Designing a nanobody against a Nonomuraea acyl carrier protein

This site on an acyl carrier protein from Nonomuraea sets greasy helical side chains beside charged ones, so a binder must cover nonpolar surface without stranding charges away from water. The structures and all effects on binding described here are computed predictions, not measurements.

Target sequence: MDELTTAVRAAWEQSLNVSVGDDADFFRLGGDSMKAITICAKVEESCQVRPRLRVLFDNPRFDAYVNAVSEIVREKRP

Starting nanobody: EVQLVESGGGVVQPGGSLRLSCAASGSTFNVQVMAWYRQAPGKQRELVALIDRRGSTYSADSVKGRFTISRVNAKDTVYLQMNSLRPEDTALYYCYMLRRGRDSYEEYWGQGTLVTVSS

Numbering runs sequentially along each chain and follows no antibody scheme. At the start, the binder's CDR2 loop and framework L47 cover a patch formed by target M34 and I37. CDR1 meets target L53, CDR3 lies along the stretch from target R52 to D58, and framework Q44 and R45 hydrogen-bond to target R50. Each trial swaps binder residues in the baseline, meaning the best design so far.

Trial 1. Problem: E107 in CDR3 lies against target R52 and R54 and forms a salt bridge with R52. What does E107→L do? Solution: The modelled interface deteriorates, and the binder has no reliable placement. Leucine cannot pair with arginine, so the lost charge is the likely cost.

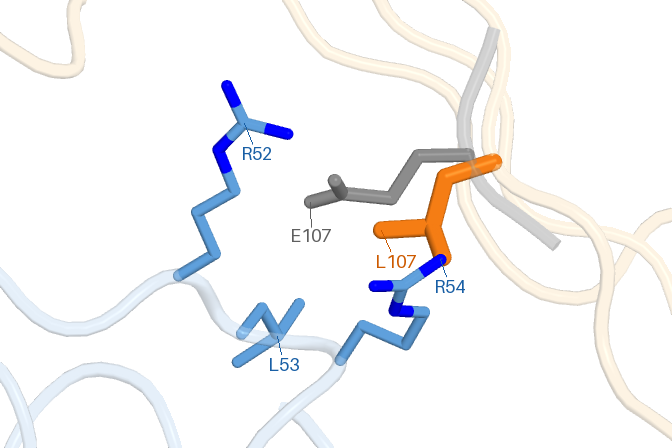
E107→L is overlaid on the baseline pose near target R52, L53 and R54, with the old side chain gray, the new one orange and target residues blue. Only one of the repeated predictions is pictured each time, with dashes for its possible hydrogen bonds; the description keeps to bonds found in a majority of the models.

Trial 2. Problem: D52 in CDR2 rests on target M34. How does D52→I fare? Solution: The variant is predicted to bind far more weakly, and its contacts are uncertain. Although methionine is greasy, this position may need a small polar residue, perhaps to shape the loop.

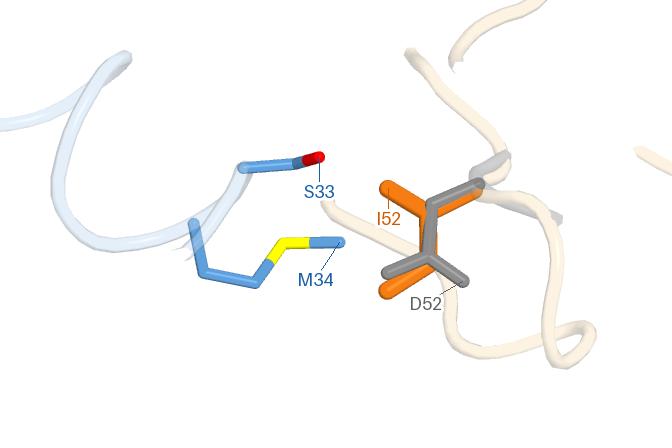
D52→I is overlaid on the baseline pose beside target S33 and M34.

Trial 3. Problem: L50 in CDR2 sits against target I37. What follows from L50→E? Solution: The modelled interaction gets weaker, with no dependable pose. Burying a carboxylate against isoleucine probably costs hydration and offers no partner in return.

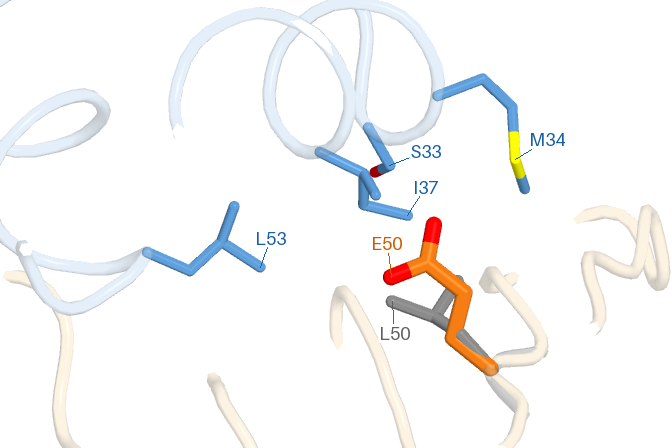
L50→E appears on the baseline pose with target S33, M34, I37 and L53.

Trial 4. Problem: Binder D52 touches target M34, while Y105 in CDR3 contacts target F57 and D58, with a backbone hydrogen bond to D58. What happens with D52→F plus Y105→D? Solution: This is a much poorer predicted binder, of uncertain geometry. Position 52 again loses its polarity, and the new aspartate may repel target D58, but the two effects cannot be separated.

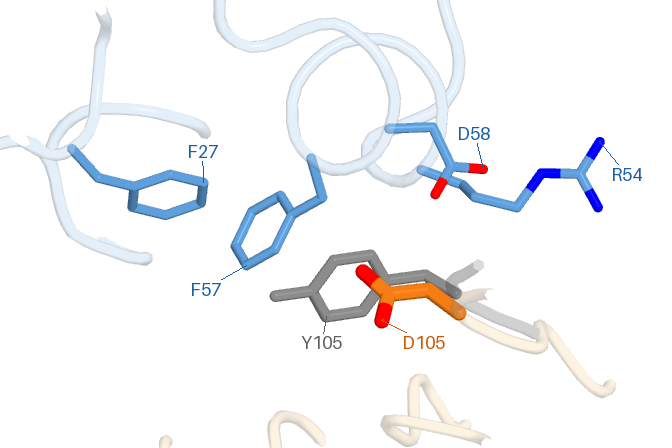
Y105→D appears on the baseline pose with target F27, R54, F57 and D58.

Trial 5. Problem: Y58 in CDR2 covers target M34 and I37. What is the effect of Y58→D? Solution: Binding becomes less likely, by the model, and no clear arrangement emerges. A short, charged side chain is presumably a poor cover for two nonpolar residues.

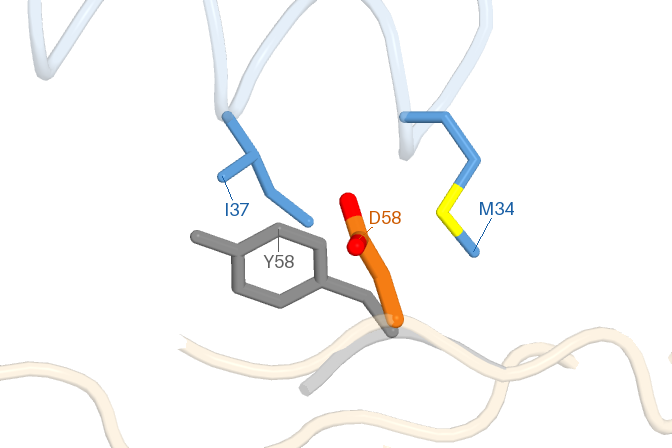
Y58→D is laid onto the baseline pose beside target M34 and I37.

Trial 6. Problem: F29 in CDR1 makes no consistent contact with the target. Does F29→S matter? Solution: Predicted binding is about the same. Serine finds no steady partner either, which suggests that the position lies outside the interface. The baseline keeps F29.

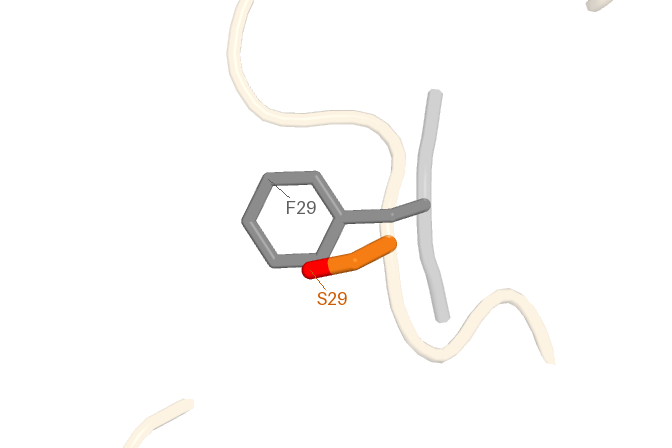
F29→S is shown with no target residue close enough to draw.

Trial 7. Problem: Binder Y105 lies against target F57 and D58. What comes of Y105→L? Solution: The model predicts weaker binding and leaves the new contacts unresolved. Leucine is greasy but lacks tyrosine's flat ring and hydroxyl, so hydrophobicity alone seems insufficient.

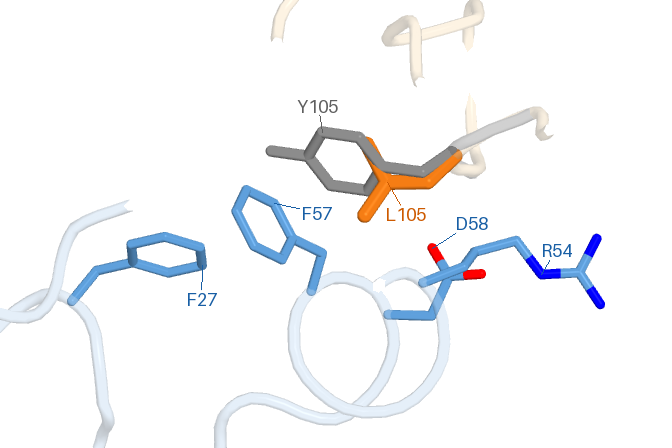
Y105→L is overlaid on the baseline pose near target F27, R54, F57 and D58.

Trial 8. Problem: At the same contact with target F57 and D58, how does the polar swap Y105→Q perform? Solution: The modelled interface deteriorates, and the pose is in doubt. An amide can hydrogen-bond, but it probably cannot replace the broad surface that tyrosine offers.

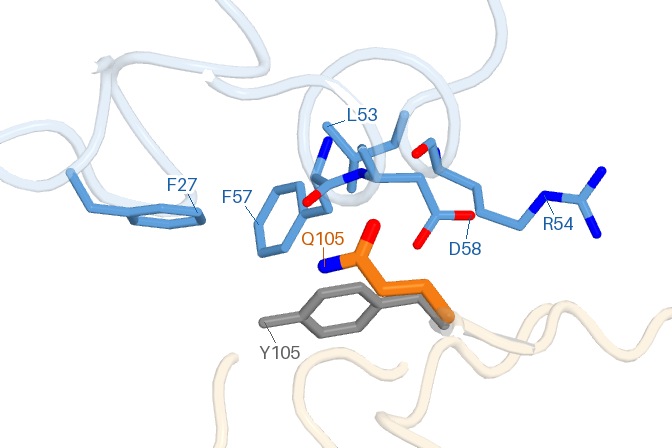
Y105→Q appears on the baseline pose with target F27, L53, R54, F57 and D58.

Trial 9. Problem: T57 in CDR2 only grazes target M34, whereas L98 in CDR3 nestles among target L53, R54 and F57. What do T57→G and L98→M do together? Solution: They give a poorer predicted binder that the model cannot place reliably. Glycine may loosen CDR2, or methionine may fit less neatly than leucine; either could be responsible.

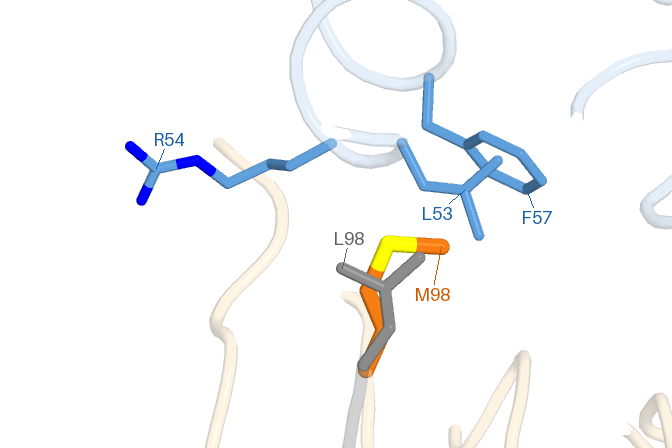
L98→M is shown with target L53, R54 and F57.

Trial 10. Problem: What if the only swap is L98→F, at that contact with target L53, R54 and F57? Solution: The modelled interaction gets weaker. There is no trustworthy pose to explain why, though a rigid ring may be too bulky for the space that leucine fills.

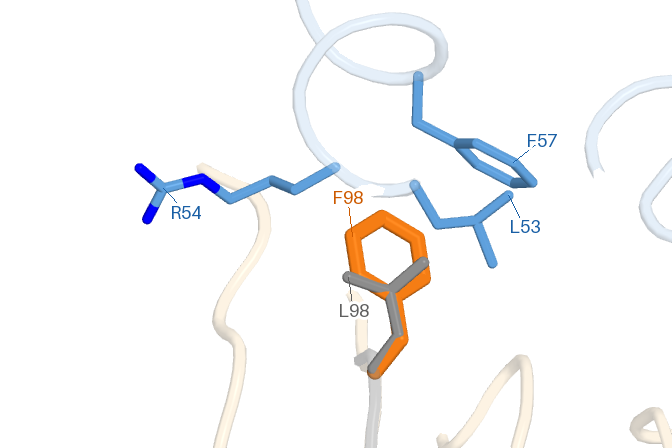
L98→F is laid onto the baseline pose among target L53, R54 and F57.

Trial 11. Problem: Y58→F removes the hydroxyl from the binder ring that covers target M34 and I37. What is the result? Solution: The modelled interface is essentially unchanged. Phenylalanine keeps both contacts, implying that the ring does the work and the hydroxyl adds little. Y58 stays in the baseline.

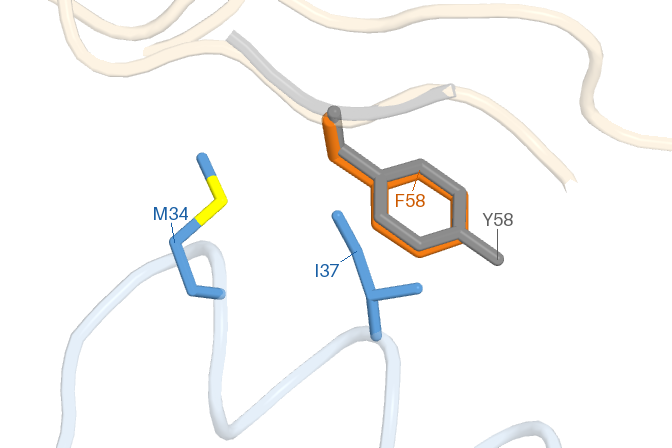
Y58→F is shown beside target M34 and I37.

Trial 12. Problem: Y58→N replaces the same ring over target M34 and I37 with a neutral amide. How does it fare? Solution: The variant is less likely to bind, by the model, and its placement is unclear. Read alongside the aspartate and phenylalanine swaps, this points to a need for nonpolar surface, beyond simply avoiding charge.

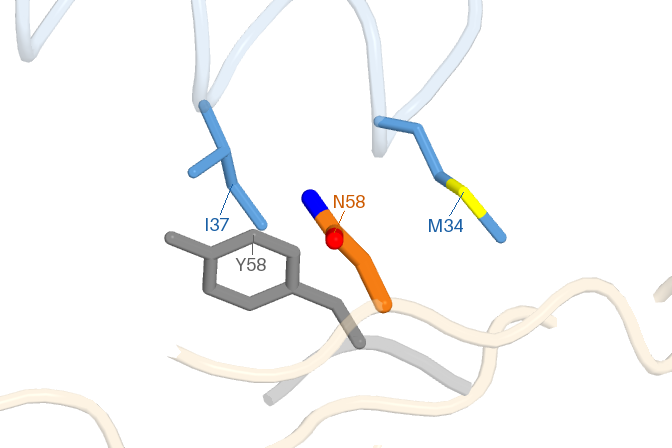
Y58→N is shown beside target M34 and I37.

Trial 13. Problem: Binder L50 presses on target I37, and binder T57 brushes target M34. What follows from L50→I with T57→F? Solution: Predicted binding weakens, with no settled geometry. Isoleucine branches closer to the backbone and phenylalanine adds bulk, so either might disturb the fit of CDR2.

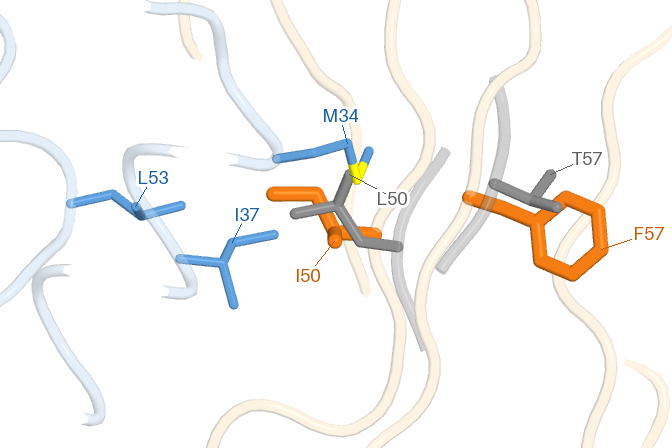
L50→I and T57→F are shown with target M34, I37 and L53.

Trial 14. Problem: Y96 in CDR3 lightly touches target L53 and R54, and binder Y105 meets target F57 and D58. What do Y96→R and Y105→F do? Solution: The modelled interface deteriorates, leaving the contacts uncertain. The new arginine may repel target R54, or the hydroxyl of Y105 may matter; this pair cannot tell us which.

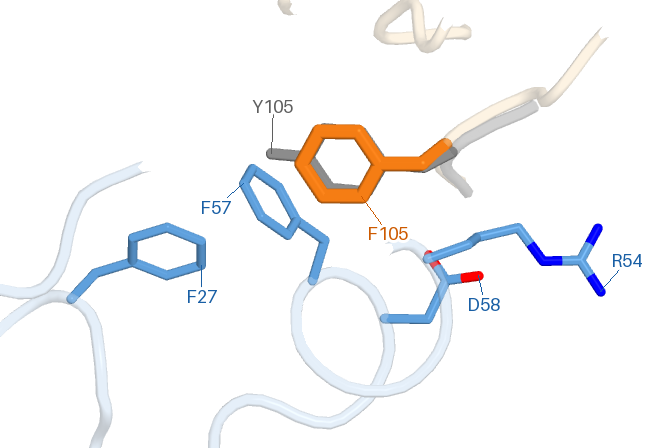
Y105→F appears on the baseline pose with target F27, R54, F57 and D58.

Trial 15. Problem: Binder E107 touches target R52 and R54 but forms a salt bridge only with R52. What does shortening it by E107→D do? Solution: The variant is predicted to bind more tightly and becomes the baseline. D107 forms salt bridges with both arginines and still rests against R54. The shorter side chain appears to hold its carboxylate where both can reach it.

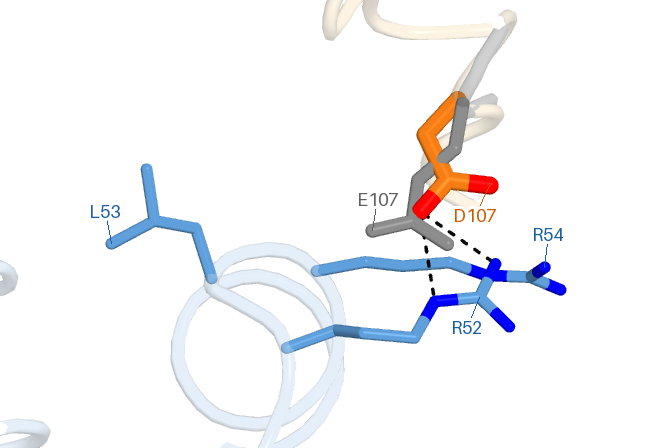
E107→D is shown with target R52, L53 and R54.

Trial 16. Problem: Binder L50 contacts target I37, while S104 in CDR3 just skims target D58. What comes of L50→S with S104→N? Solution: The modelled interaction gets much weaker, and no reliable pose remains. Losing leucine's nonpolar contact is a plausible cause, consistent with trial 3, but S104→N may contribute. Neither swap is kept.

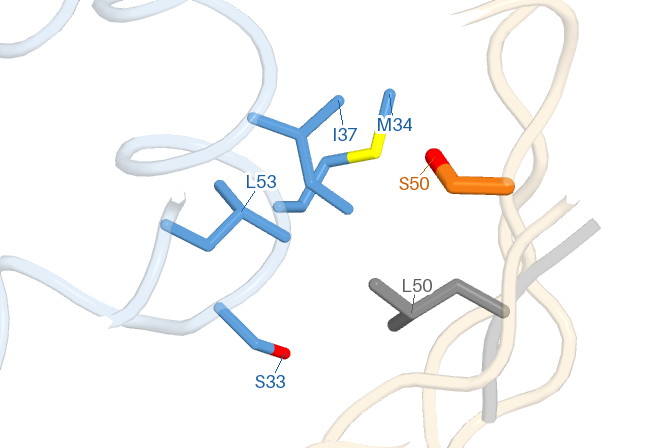
L50→S is shown with target S33, M34, I37 and L53.

Trial 17. Problem: Q32 in CDR1 has only a glancing contact with target S33, and binder Y58 covers target M34 and I37. How do Q32→E and Y58→W fare together? Solution: The modelled interface improves, and both swaps join D107 in the baseline. E32 now lies against target F57, while W58 keeps the contacts with M34 and I37. The larger ring may cover that patch more fully, and the new CDR1 contact may help, but neither swap is tested alone.

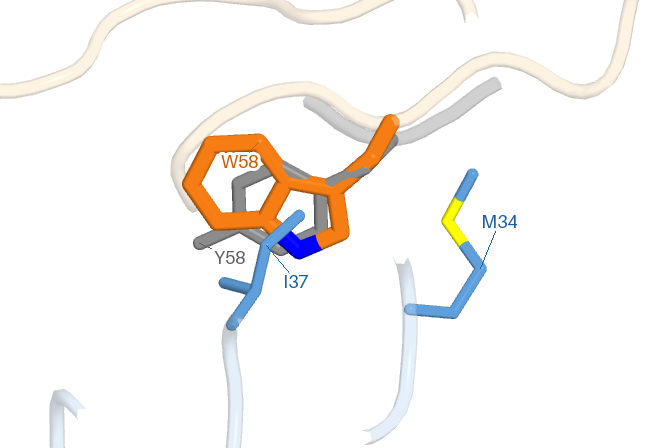
Y58→W is shown beside target M34 and I37.

Trial 18. Problem: V33 in CDR1, which meets target L53 in the starting design, only grazes target S33 in the current baseline. What does V33→F do? Solution: The result is a better predicted binder and becomes the baseline. F33 settles against target L53 and F57, probably because its ring reaches nonpolar surface that valine leaves uncovered. The backbone hydrogen bond of binder Y105 also moves from target D58 to R54, suggesting that CDR3 adjusts.

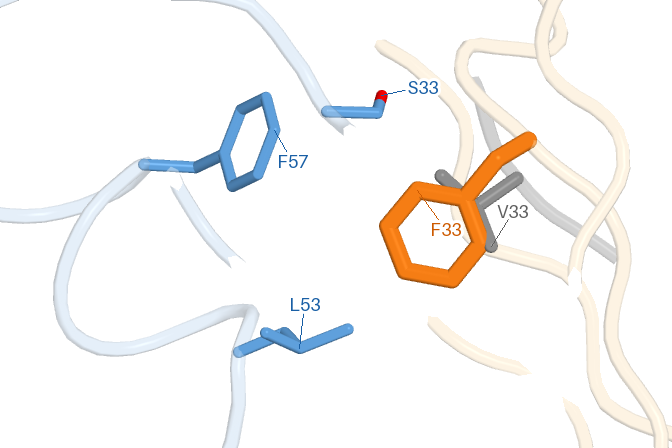
V33→F is shown with target S33, L53 and F57.

The best design overall comes from trial 18 and carries Q32→E, V33→F, Y58→W and E107→D. It is predicted to bind far more tightly than the start, and its interface is modelled with confidence.

Final nanobody: EVQLVESGGGVVQPGGSLRLSCAASGSTFNVEFMAWYRQAPGKQRELVALIDRRGSTWSADSVKGRFTISRVNAKDTVYLQMNSLRPEDTALYYCYMLRRGRDSYEDYWGQGTLVTVSS

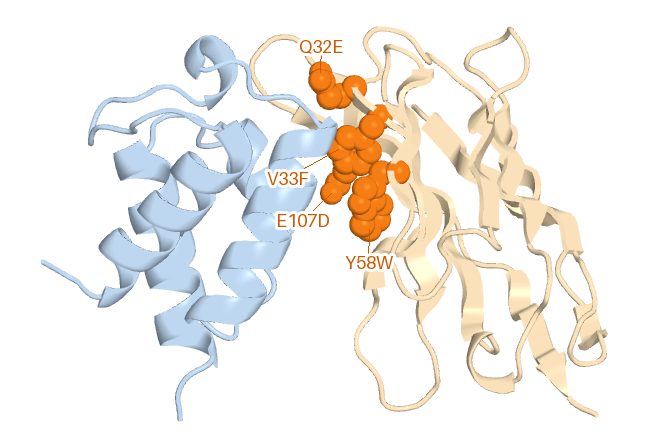
The final complex shows the target in pale blue and the binder in pale orange, with side chains that differ from the start as orange spheres.

For this target, the predictions favor nonpolar cover over two patches. At target M34 and I37, they favor an aromatic ring at binder position 58, tryptophan in the best design, alongside L50 and the small, polar D52. At target L53 and F57, they favor phenylalanine at binder position 33, with L98 and Y105 also meeting F57. Binder E32 touches F57 too, though its separate value is unknown.

At target R52 and R54, the predictions favor an acid at binder position 107, with aspartate preferred to glutamate. Framework Q44 and R45 hold target R50, and L47 rests on target I37, but no trial tests these three. The swaps to avoid, by the model, are short polar residues at binder position 58, an acid at 50, greasy replacements for the acids at 52 and 107, phenylalanine at 98, and loss of the tyrosine at 105.